A serine in an Asp-Ser-Leu motif, the usual attachment point for a carrier domain's phosphopantetheine arm, marks this site on a carrier domain-containing protein from Actinomycetes. Every structure and binding outcome here comes from computation, not experiment.

Target: MDRTIHAQVLDIVREALRLDDFDPAWDFFDLGADSLTVVRIVELVRDRCGADVWITDAFDAPDVDAFAELAATRGPAADGNSAPAPVDAP

Starting antibody: VH: QVQLQESGPGLVAPSQSLSITCTVSGFSLTSHRVNWVRQPPGKGLEWLGMITAGGRASYNSALKSRLSISKDNSKSQVFLKMNSLHTDDTARYYCARDQSQSLAYWGQGTTLTVSS VL: DIVLTQSPASLSASVGETVTITCRASGNLDFMVAWYQQKQGKSPQLLVYSASILADGVPSRFSGSGSGTQYSLKINSLQPEDFGSYYCQHAEGYILTFGGGTKLEIK

Modelled complex:
Amino acid sequence: MDRTIHAQVLDIVREALRLDDFDPAWDFFDLGADSLTVVRIVELVRDRCGADVWITDAFDAPDVDAFAELAATRGPAADGNSAPAPVDAP
Amino acid sequence: QVQLQESGPGLVAPSQSLSITCTVSGFSLTSHRVNWVRQPPGKGLEWLGMITAGGRASYNSALKSRLSISKDNSKSQVFLKMNSLHTDDTARYYCARDQSQSLAYWGQGTTLTVSS
Amino acid sequence: DIVLTQSPASLSASVGETVTITCRASGNLDFMVAWYQQKQGKSPQLLVYSASILADGVPSRFSGSGSGTQYSLKINSLQPEDFGSYYCQHAEGYILTFGGGTKLEIK
């Protein structure tokens, strides 16, 4: 697990929600995110972290920490071994 | 197997309170949100509210003064309470698991009749 | 709050026909739209989520589309088991809203 990607995801969430600090054990929607903000967070995680994550991963995550951990396990998506979400999305 | 099952009183007098229990299996309430939806006879679906994995609840704004949703994670139970019942509250009440901001898994529902 | 208006409220069609049901929102939606089928006496069943993604086990004759304020469910080549009621639903944060429903009847 890449803790650097995990930390980057938390920074993206903080920036997108304009929070000084937050508890990553909270759901995105508990933190005040609307659906469009969650979509933007996923796009930023893909663009900035290179993580192979999808919108449904964020919506289904029980909290922000779980999403950040998922992103860390799916770091740089250049390796074709990870399935894209449209084929076998959770 | 993901399953949800509602249980409630069946018949309640007007002005009384409703309490319905949703018992879940095949998933943890600490990992998923659960929603409540009702359907009056011959009518459409009406969302009542939800409770998050972390235990925060949100409600239909038109009903929120009468609603309370809570859960017991260790018992795998979600509770819907509604006060000050009217005959218009007669409906089938469902619990459903949220997934991707949609309701992929539903209970079979339990019928509540509000009548003297 | 967003209001969802489904049309038509009822529809009669024959087996083999193609039908389209629409869901119009009072404001722009973020494609977080789902469609449900409900047969008489049964719980609703998810057909489509995220506007266009088919739920597991749903036949490919069902498809969802749309953006902004208007979303549609299309059913190609109706089968006898497709008759029933259909609902759209939008989710914004922790608030869900259902459309009024469309009853699809055999002609």
């Amino acid at each position: 697990m890449d803790r650097t990607i995990h930390a980057q995801v938390l920074d993206i969430v903080r920036e997108a929600l304009r929070l000084d600090d937050f508890d990553p054990a909270w759901d995105f929607f508990d933190l005040g995110a609307d659906s469009l903000t969650v979509v933007r967070i996923v796009e930023l995680v893909r663009d900035r972290c290179g993580a192979d994550v999808w919108i449904t991963d964020a919506f289904d995550a029980p909290d922000v920490d779980a999403f950040a951990e998922l992103a860390a396990t799916r770091g740089p998506a250049a390796d074709g071994n990870s399935a894209p979400a449209p084929v076998d999305a959770p | 197997q993901v399953q949800l099952q509602e249980s409630g009183p069946g018949l309640v007098a007007p002005s009384q309170s409703l309490s319905i229990t949703c018992t879940v299996s095949g998933f943890s309430l600490t990992s998923h949100r659960v929603n409540w939806v009702r359907q009056p006879p011959g009518k459409g679906l009406e969302w009542l509210g939800m409770i998050t994995a972390g235990g925060r609840a949100s409600y239909n704004s038109a009903l929120k003064s009468r609603l309370s949703i809570s859960k017991d994670n260790s018992k795998s139970q979600v509770f819907l309470k509604m006060n000050s019942l009217h005959t218009d509250d007669t409906a089938r009440y469902y619990c459903a698991r949220d997934q991707s901001q949609s309701l992929a898994y539903w209970g079979q529902g339990t019928t509540l009749t509000v009548s003297s | 709050d967003i209001v969802l208006t489904q049309s038509p409220a009822s529809l009669s069609a024959s087996v083999g026909e193609t039908v389209t049901i629409t869901c119009r929102a009072s404001g722009n939606l973020d494609f977080m739209v789902a469609w449900y089928q409900q047969k008489q006496g049964k719980s609703p069943q998810l057909l489509v989520y995220s506007a266009s993604i088919l739920a597991d086990g749903v036949p490919s004759r069902f498809s969802g589309s749309g953006s902004g304020t208007q979303y549609s469910l299309k059913i190609n080549s109706l089968q006898p088991e497709d008759f029933g009621s259909y609902y759209c639903q939008h989710a914004e944060g922790y608030i869900l809203t259902f459309g009024g429903g469309t009853k699809l009847e055999i002609k």

HC and LC mark the antibody's heavy and light chains, each numbered sequentially; residues without a chain label belong to the target. Each mutant is built on and compared with the template, the best design so far.

## Mutant 1

Is HC Thr52Ile + HC Ala53Gly + LC Tyr49Ala likely to hurt binding?

Prediction: Yes, it likely does. In the template, HC Thr52 grazes Asp30, HC Ala53 grazes Pro62, and framework residue LC Tyr49 has no steady contact. The mutant has no reliable pose, and these faint contacts do not explain why.

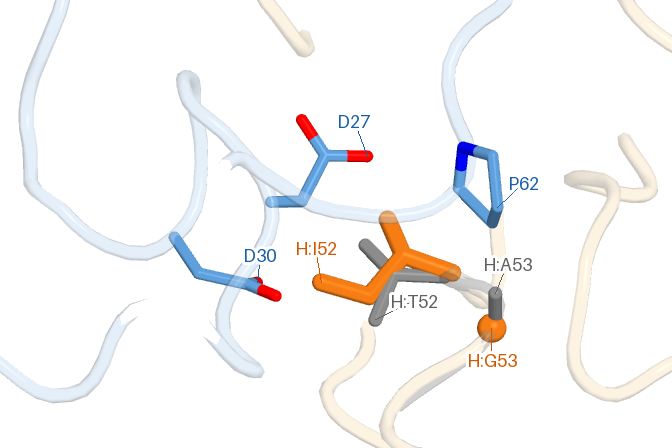
HC Thr52Ile + HC Ala53Gly, overlaid on the template's pose near Asp27, Asp30 and Pro62, with old side chains gray, new ones orange and target residues blue. Throughout, dashed lines are the polar contacts of just the one model drawn; some don't hold up in repeat predictions, and the text doesn't count them.

## Mutant 2

Should HC Arg56Ile be prioritized?

Prediction: No, binding falls. HC Arg56, in CDR-H2, lies against Asp30 and forms a salt bridge with it. Isoleucine cannot pair with a carboxylate, which probably explains why this edit alone leaves the docking uncertain.

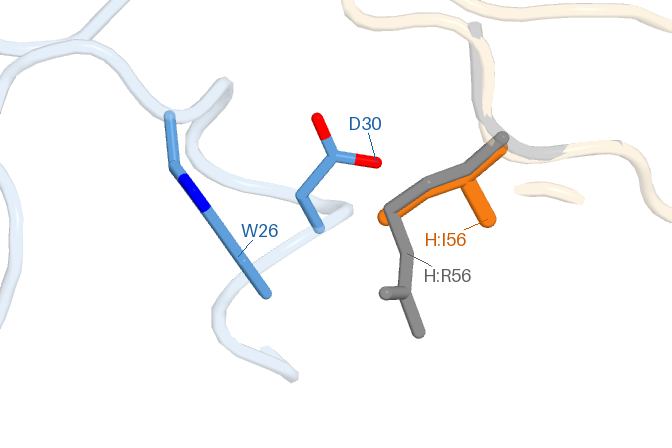
HC Arg56Ile, overlaid on the template's pose near Trp26 and Asp30.

## Mutant 3

How does HC Arg33Ala + LC Phe31Tyr + LC Tyr94Val rank against the template?

Prediction: Below it. HC Arg33, in CDR-H1, forms a salt bridge with Asp27 and a hydrogen bond to the Phe59 backbone. LC Phe31 rests on Ile55, while LC Tyr94 rests on Phe29 and bonds to its backbone. No dependable pose emerges. Alanine and valine cannot supply those side-chain bonds, though no single edit can be blamed.

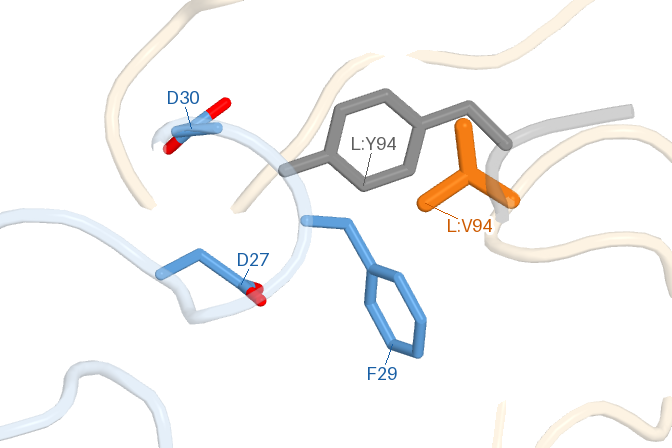
LC Tyr94Val, overlaid on the template's pose near Asp27, Phe29 and Asp30.

## Mutant 4

Would LC Met32Lys + LC Gly93Ser + LC Tyr94Ser weaken the interaction?

Prediction: Yes, probably. LC Met32, in CDR-L1, covers Phe59; in CDR-L3, LC Gly93 brushes Phe29 and Ser35, and LC Tyr94 covers Phe29. The mutant cannot be placed with confidence. A charged lysine and a small serine may be poor partners for these aromatic rings.

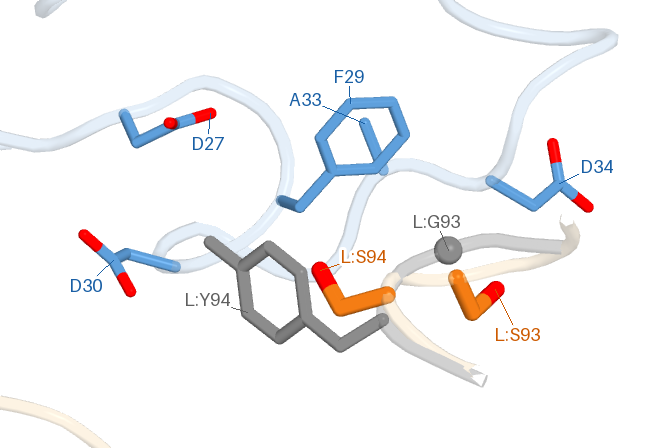
LC Tyr94Ser + LC Gly93Ser, overlaid on the template's pose near Asp27, Phe29, Asp30 and Asp34.

## Mutant 5

Does HC Arg33Tyr + LC Tyr94Asn deserve priority?

Prediction: No, binding drops. Both new residues can form hydrogen bonds, but tyrosine lacks the charge that pairs with Asp27, and asparagine lacks a ring to lay on Phe29. Either loss could explain the unsettled pose.

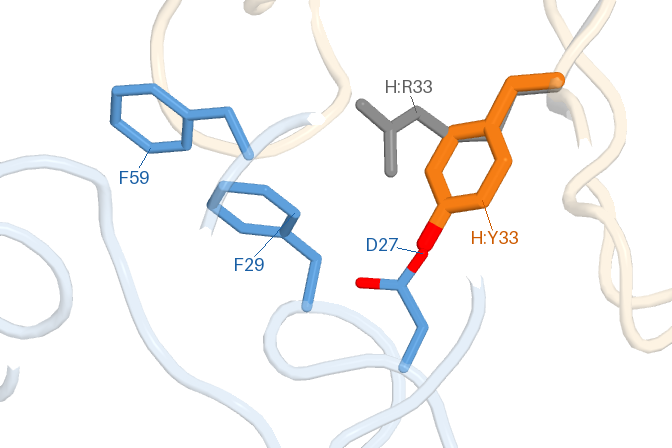
HC Arg33Tyr, overlaid on the template's pose near Asp27, Phe29 and Phe59.

## Mutant 6

Where does HC Thr52Asn + LC Ile53Glu stand against the template?

Prediction: Far above it. Where threonine only grazed Asp30, HC Asn52 hydrogen-bonds to both Asp27 and Asp30, and LC Met32 gains contact with Ser35. LC position 53, in CDR-L2, has no steady contact before or after. The amide, a good donor to carboxylates, is the likelier cause, although it is not tested alone. This mutant becomes the template.

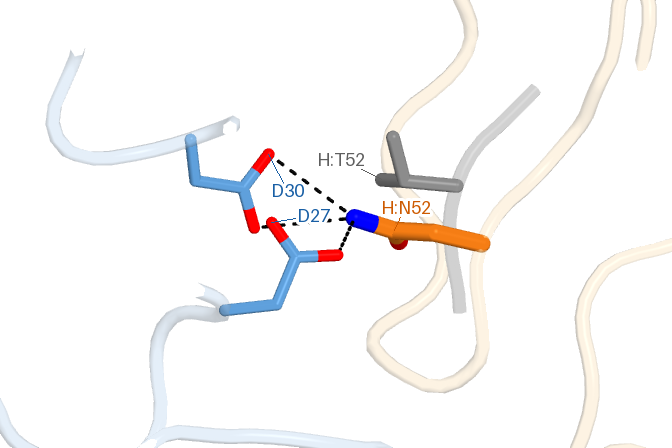
HC Thr52Asn beside Asp27 and Asp30.

## Mutant 7

Is LC Tyr94His likely to harm binding?

Prediction: No, it should help. In the current template, LC Tyr94 bonds to Asp27 and Asp30 and lies against Asp27 and Phe29. Histidine keeps the Asp27 bond and lies against Phe29 and Asp30. Elsewhere, HC Arg56 gains a bond to the Ala25 backbone, LC Asp30 bonds to Ser35, and LC Phe31 reaches Val39. The smaller polar ring may let neighboring loops settle closer. The edit is carried forward.

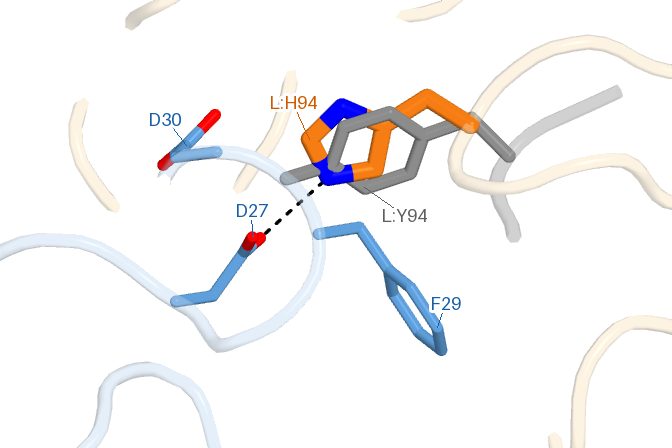
LC Tyr94His beside Asp27, Phe29 and Asp30.

## Mutant 8

Should HC Arg56Ile + HC Ser100Glu be high on the list to make?

Prediction: No, binding falls sharply. HC Arg56 gives up its Asp30 salt bridge, Ala25 bond and Trp26 contact. HC Ser100, in CDR-H3, bonds to Asp60 through backbone and side chain, and glutamate would put like charges together there. No credible pose results, but HC Arg56Ile was already harmful alone, so glutamate's share is unclear.

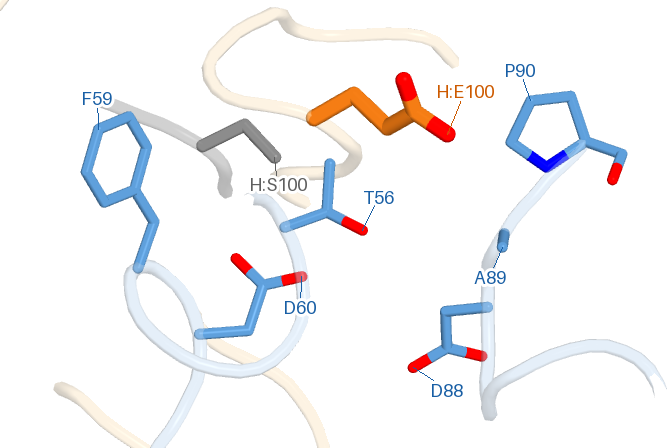
HC Ser100Glu with Thr56, Phe59 and Asp60.

## Mutant 9

How should HC Gln99Thr + LC His94Leu be ranked?

Prediction: Far below the template. HC position 99 only skims Asp60 with either residue. LC Leu94 still touches Phe29 but loses the Asp27 bond and Asp30 contact, suggesting that nonpolar bulk is not enough here. LC Asp30 gains contact with Leu36, while LC Glu92 comes near the like-charged Asp34.

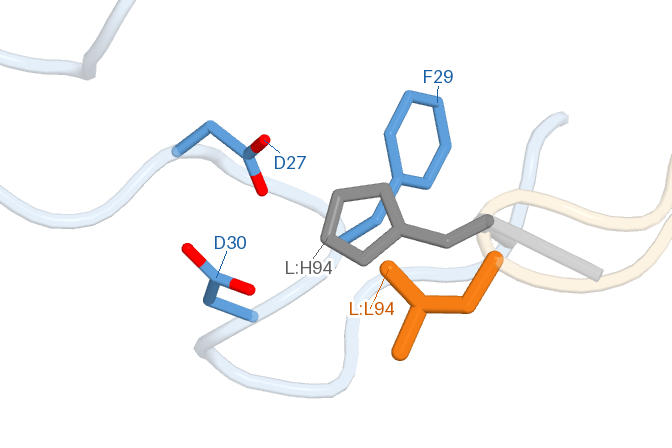
LC His94Leu beside Asp27, Phe29 and Asp30.

## Mutant 10

Will HC Arg33Gly + HC Ser100Val + LC Phe31Leu hurt the interaction?

Prediction: Yes, severely. HC Gly33 loses the links to Asp27 and Phe59. HC Val100 touches Thr56 but holds Asp60 only through its backbone. LC Leu31 leaves the hydrophobic patch of Leu36, Val39, Ile55 and Phe59 that phenylalanine covered. Any of these losses could contribute, and a new bond from HC Gln101 to Ser35 does not make up for them.

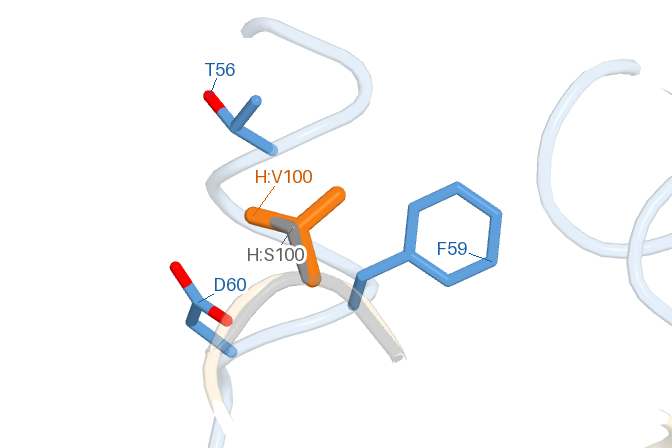
HC Ser100Val beside Thr56, Phe59 and Asp60.

## Mutant 11

Is HC Asn52Tyr + HC Ser100His worth prioritizing?

Prediction: No, binding is much weaker. HC Tyr52 presses against Asp27 and Asp30 without asparagine's hydrogen bonds, while HC His100 preserves the Asp60 bonds and adds contact with Thr56. Elsewhere, LC Gly93 gains a backbone bond to Ser35, but HC Arg56 loses Ala25, HC Gln101 loses Phe29, and LC Phe31 loses Phe59. The bulky tyrosine is the stronger suspect.

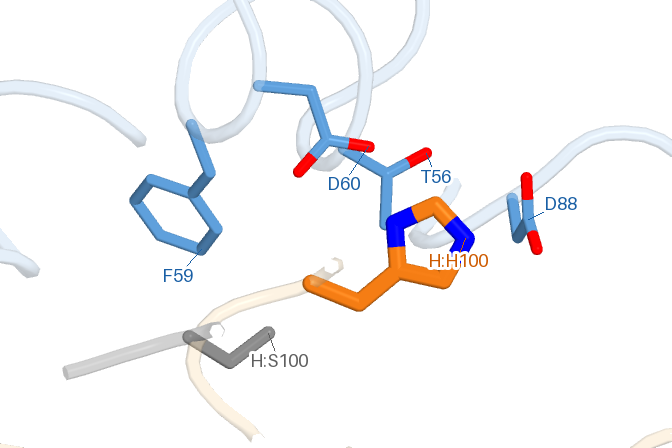
HC Ser100His with Thr56, Phe59 and Asp60.

## Mutant 12

Where does HC Thr30Ser + HC Arg33Phe + HC Ser100Tyr rank?

Prediction: Far below the template. HC Thr30 merely brushes Pro62, but the other edits replace side chains bonded to Asp27, the Phe59 backbone and Asp60. No trustworthy pose is found. Phenylalanine cannot replace arginine's charge, and tyrosine may be too large beside Asp60.

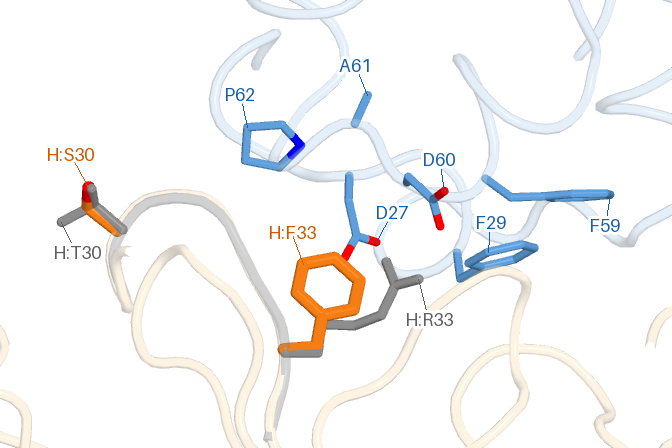
HC Arg33Phe + HC Thr30Ser, overlaid on the template's pose near Asp27, Phe59 and Pro62.

## Mutant 13

Is LC Gly93Tyr likely to impair binding?

Prediction: Yes, it likely is. Tyrosine rests on Phe29, which glycine hardly reached. However, LC His94 loses its Asp27 bond, HC Gln101 its Phe29 contact, and HC Arg56 its Ala25 bond. The added ring seems to displace more useful contacts.

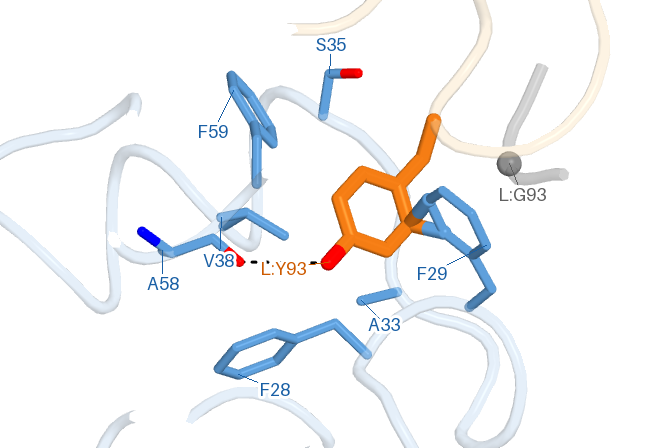
LC Gly93Tyr near Phe29, Ser35 and Phe59.

## Mutant 14

Should HC Ala57Thr + HC Ser100His + LC Met32Leu get priority?

Prediction: Yes, binding rises. HC His100 again keeps the Asp60 bonds and adds Thr56, this time with HC Asn52 intact. LC Leu32 covers Ser35 and Phe59 as methionine did, and HC position 57, in CDR-H2, stays without steady contact. Histidine plausibly helps, though credit belongs to the set, which becomes the template.

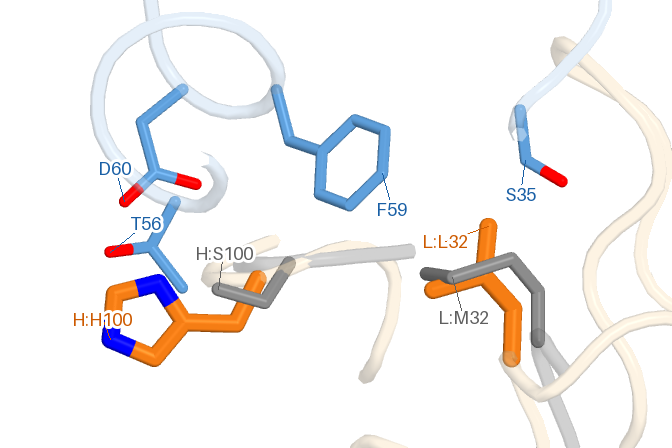
HC Ser100His + LC Met32Leu with Ser35, Thr56, Phe59 and Asp60.

## Mutant 15

How does LC Phe31Trp compare with the template?

Prediction: About level. Tryptophan keeps Val39 and Phe59 but trades Leu36 for Ser35, which LC Leu32 stops touching. The larger ring appears to redistribute contacts without improving them, so the template stands.

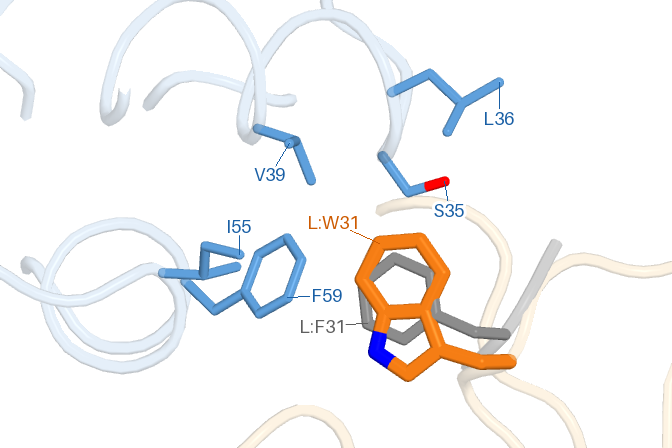
LC Phe31Trp near Ser35, Leu36, Val39 and Phe59.

## What the target wants

The best design is mutant 14, predicted to bind far better than the start. It carries HC Thr52Asn + HC Ala57Thr + HC Ser100His + LC Met32Leu + LC Ile53Glu + LC Tyr94His.

Final antibody: VH: QVQLQESGPGLVAPSQSLSITCTVSGFSLTSHRVNWVRQPPGKGLEWLGMINAGGRTSYNSALKSRLSISKDNSKSQVFLKMNSLHTDDTARYYCARDQHQSLAYWGQGTTLTVSS VL: DIVLTQSPASLSASVGETVTITCRASGNLDFLVAWYQQKQGKSPQLLVYSASELADGVPSRFSGSGSGTQYSLKINSLQPEDFGSYYCQHAEGHILTFGGGTKLEIK

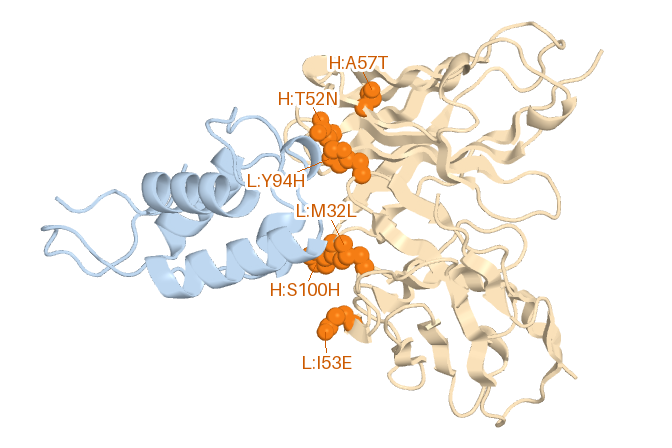
The final complex, with the target pale blue, the antibody pale orange and side chains changed from the start as orange spheres.

The predictions favor positive charges and compact hydrogen-bond donors around Asp27 and Asp30: HC Arg33, HC Arg56, HC Asn52 and LC His94, whose ring also covers Phe29. At HC position 100, they favor a side chain that bonds to Asp60, with histidine also reaching Thr56. The hydrophobic patch around Val39 and Phe59 suits an aromatic ring at LC position 31, with leucine or methionine beside it at LC position 32.

They disfavor replacing either arginine (though HC Arg33 changes only in combinations), putting nonpolar side chains in place of the donors, or crowding HC position 52 or LC position 93 with tyrosine. Added contact area is not favored when it costs the bonds to the target's aspartates.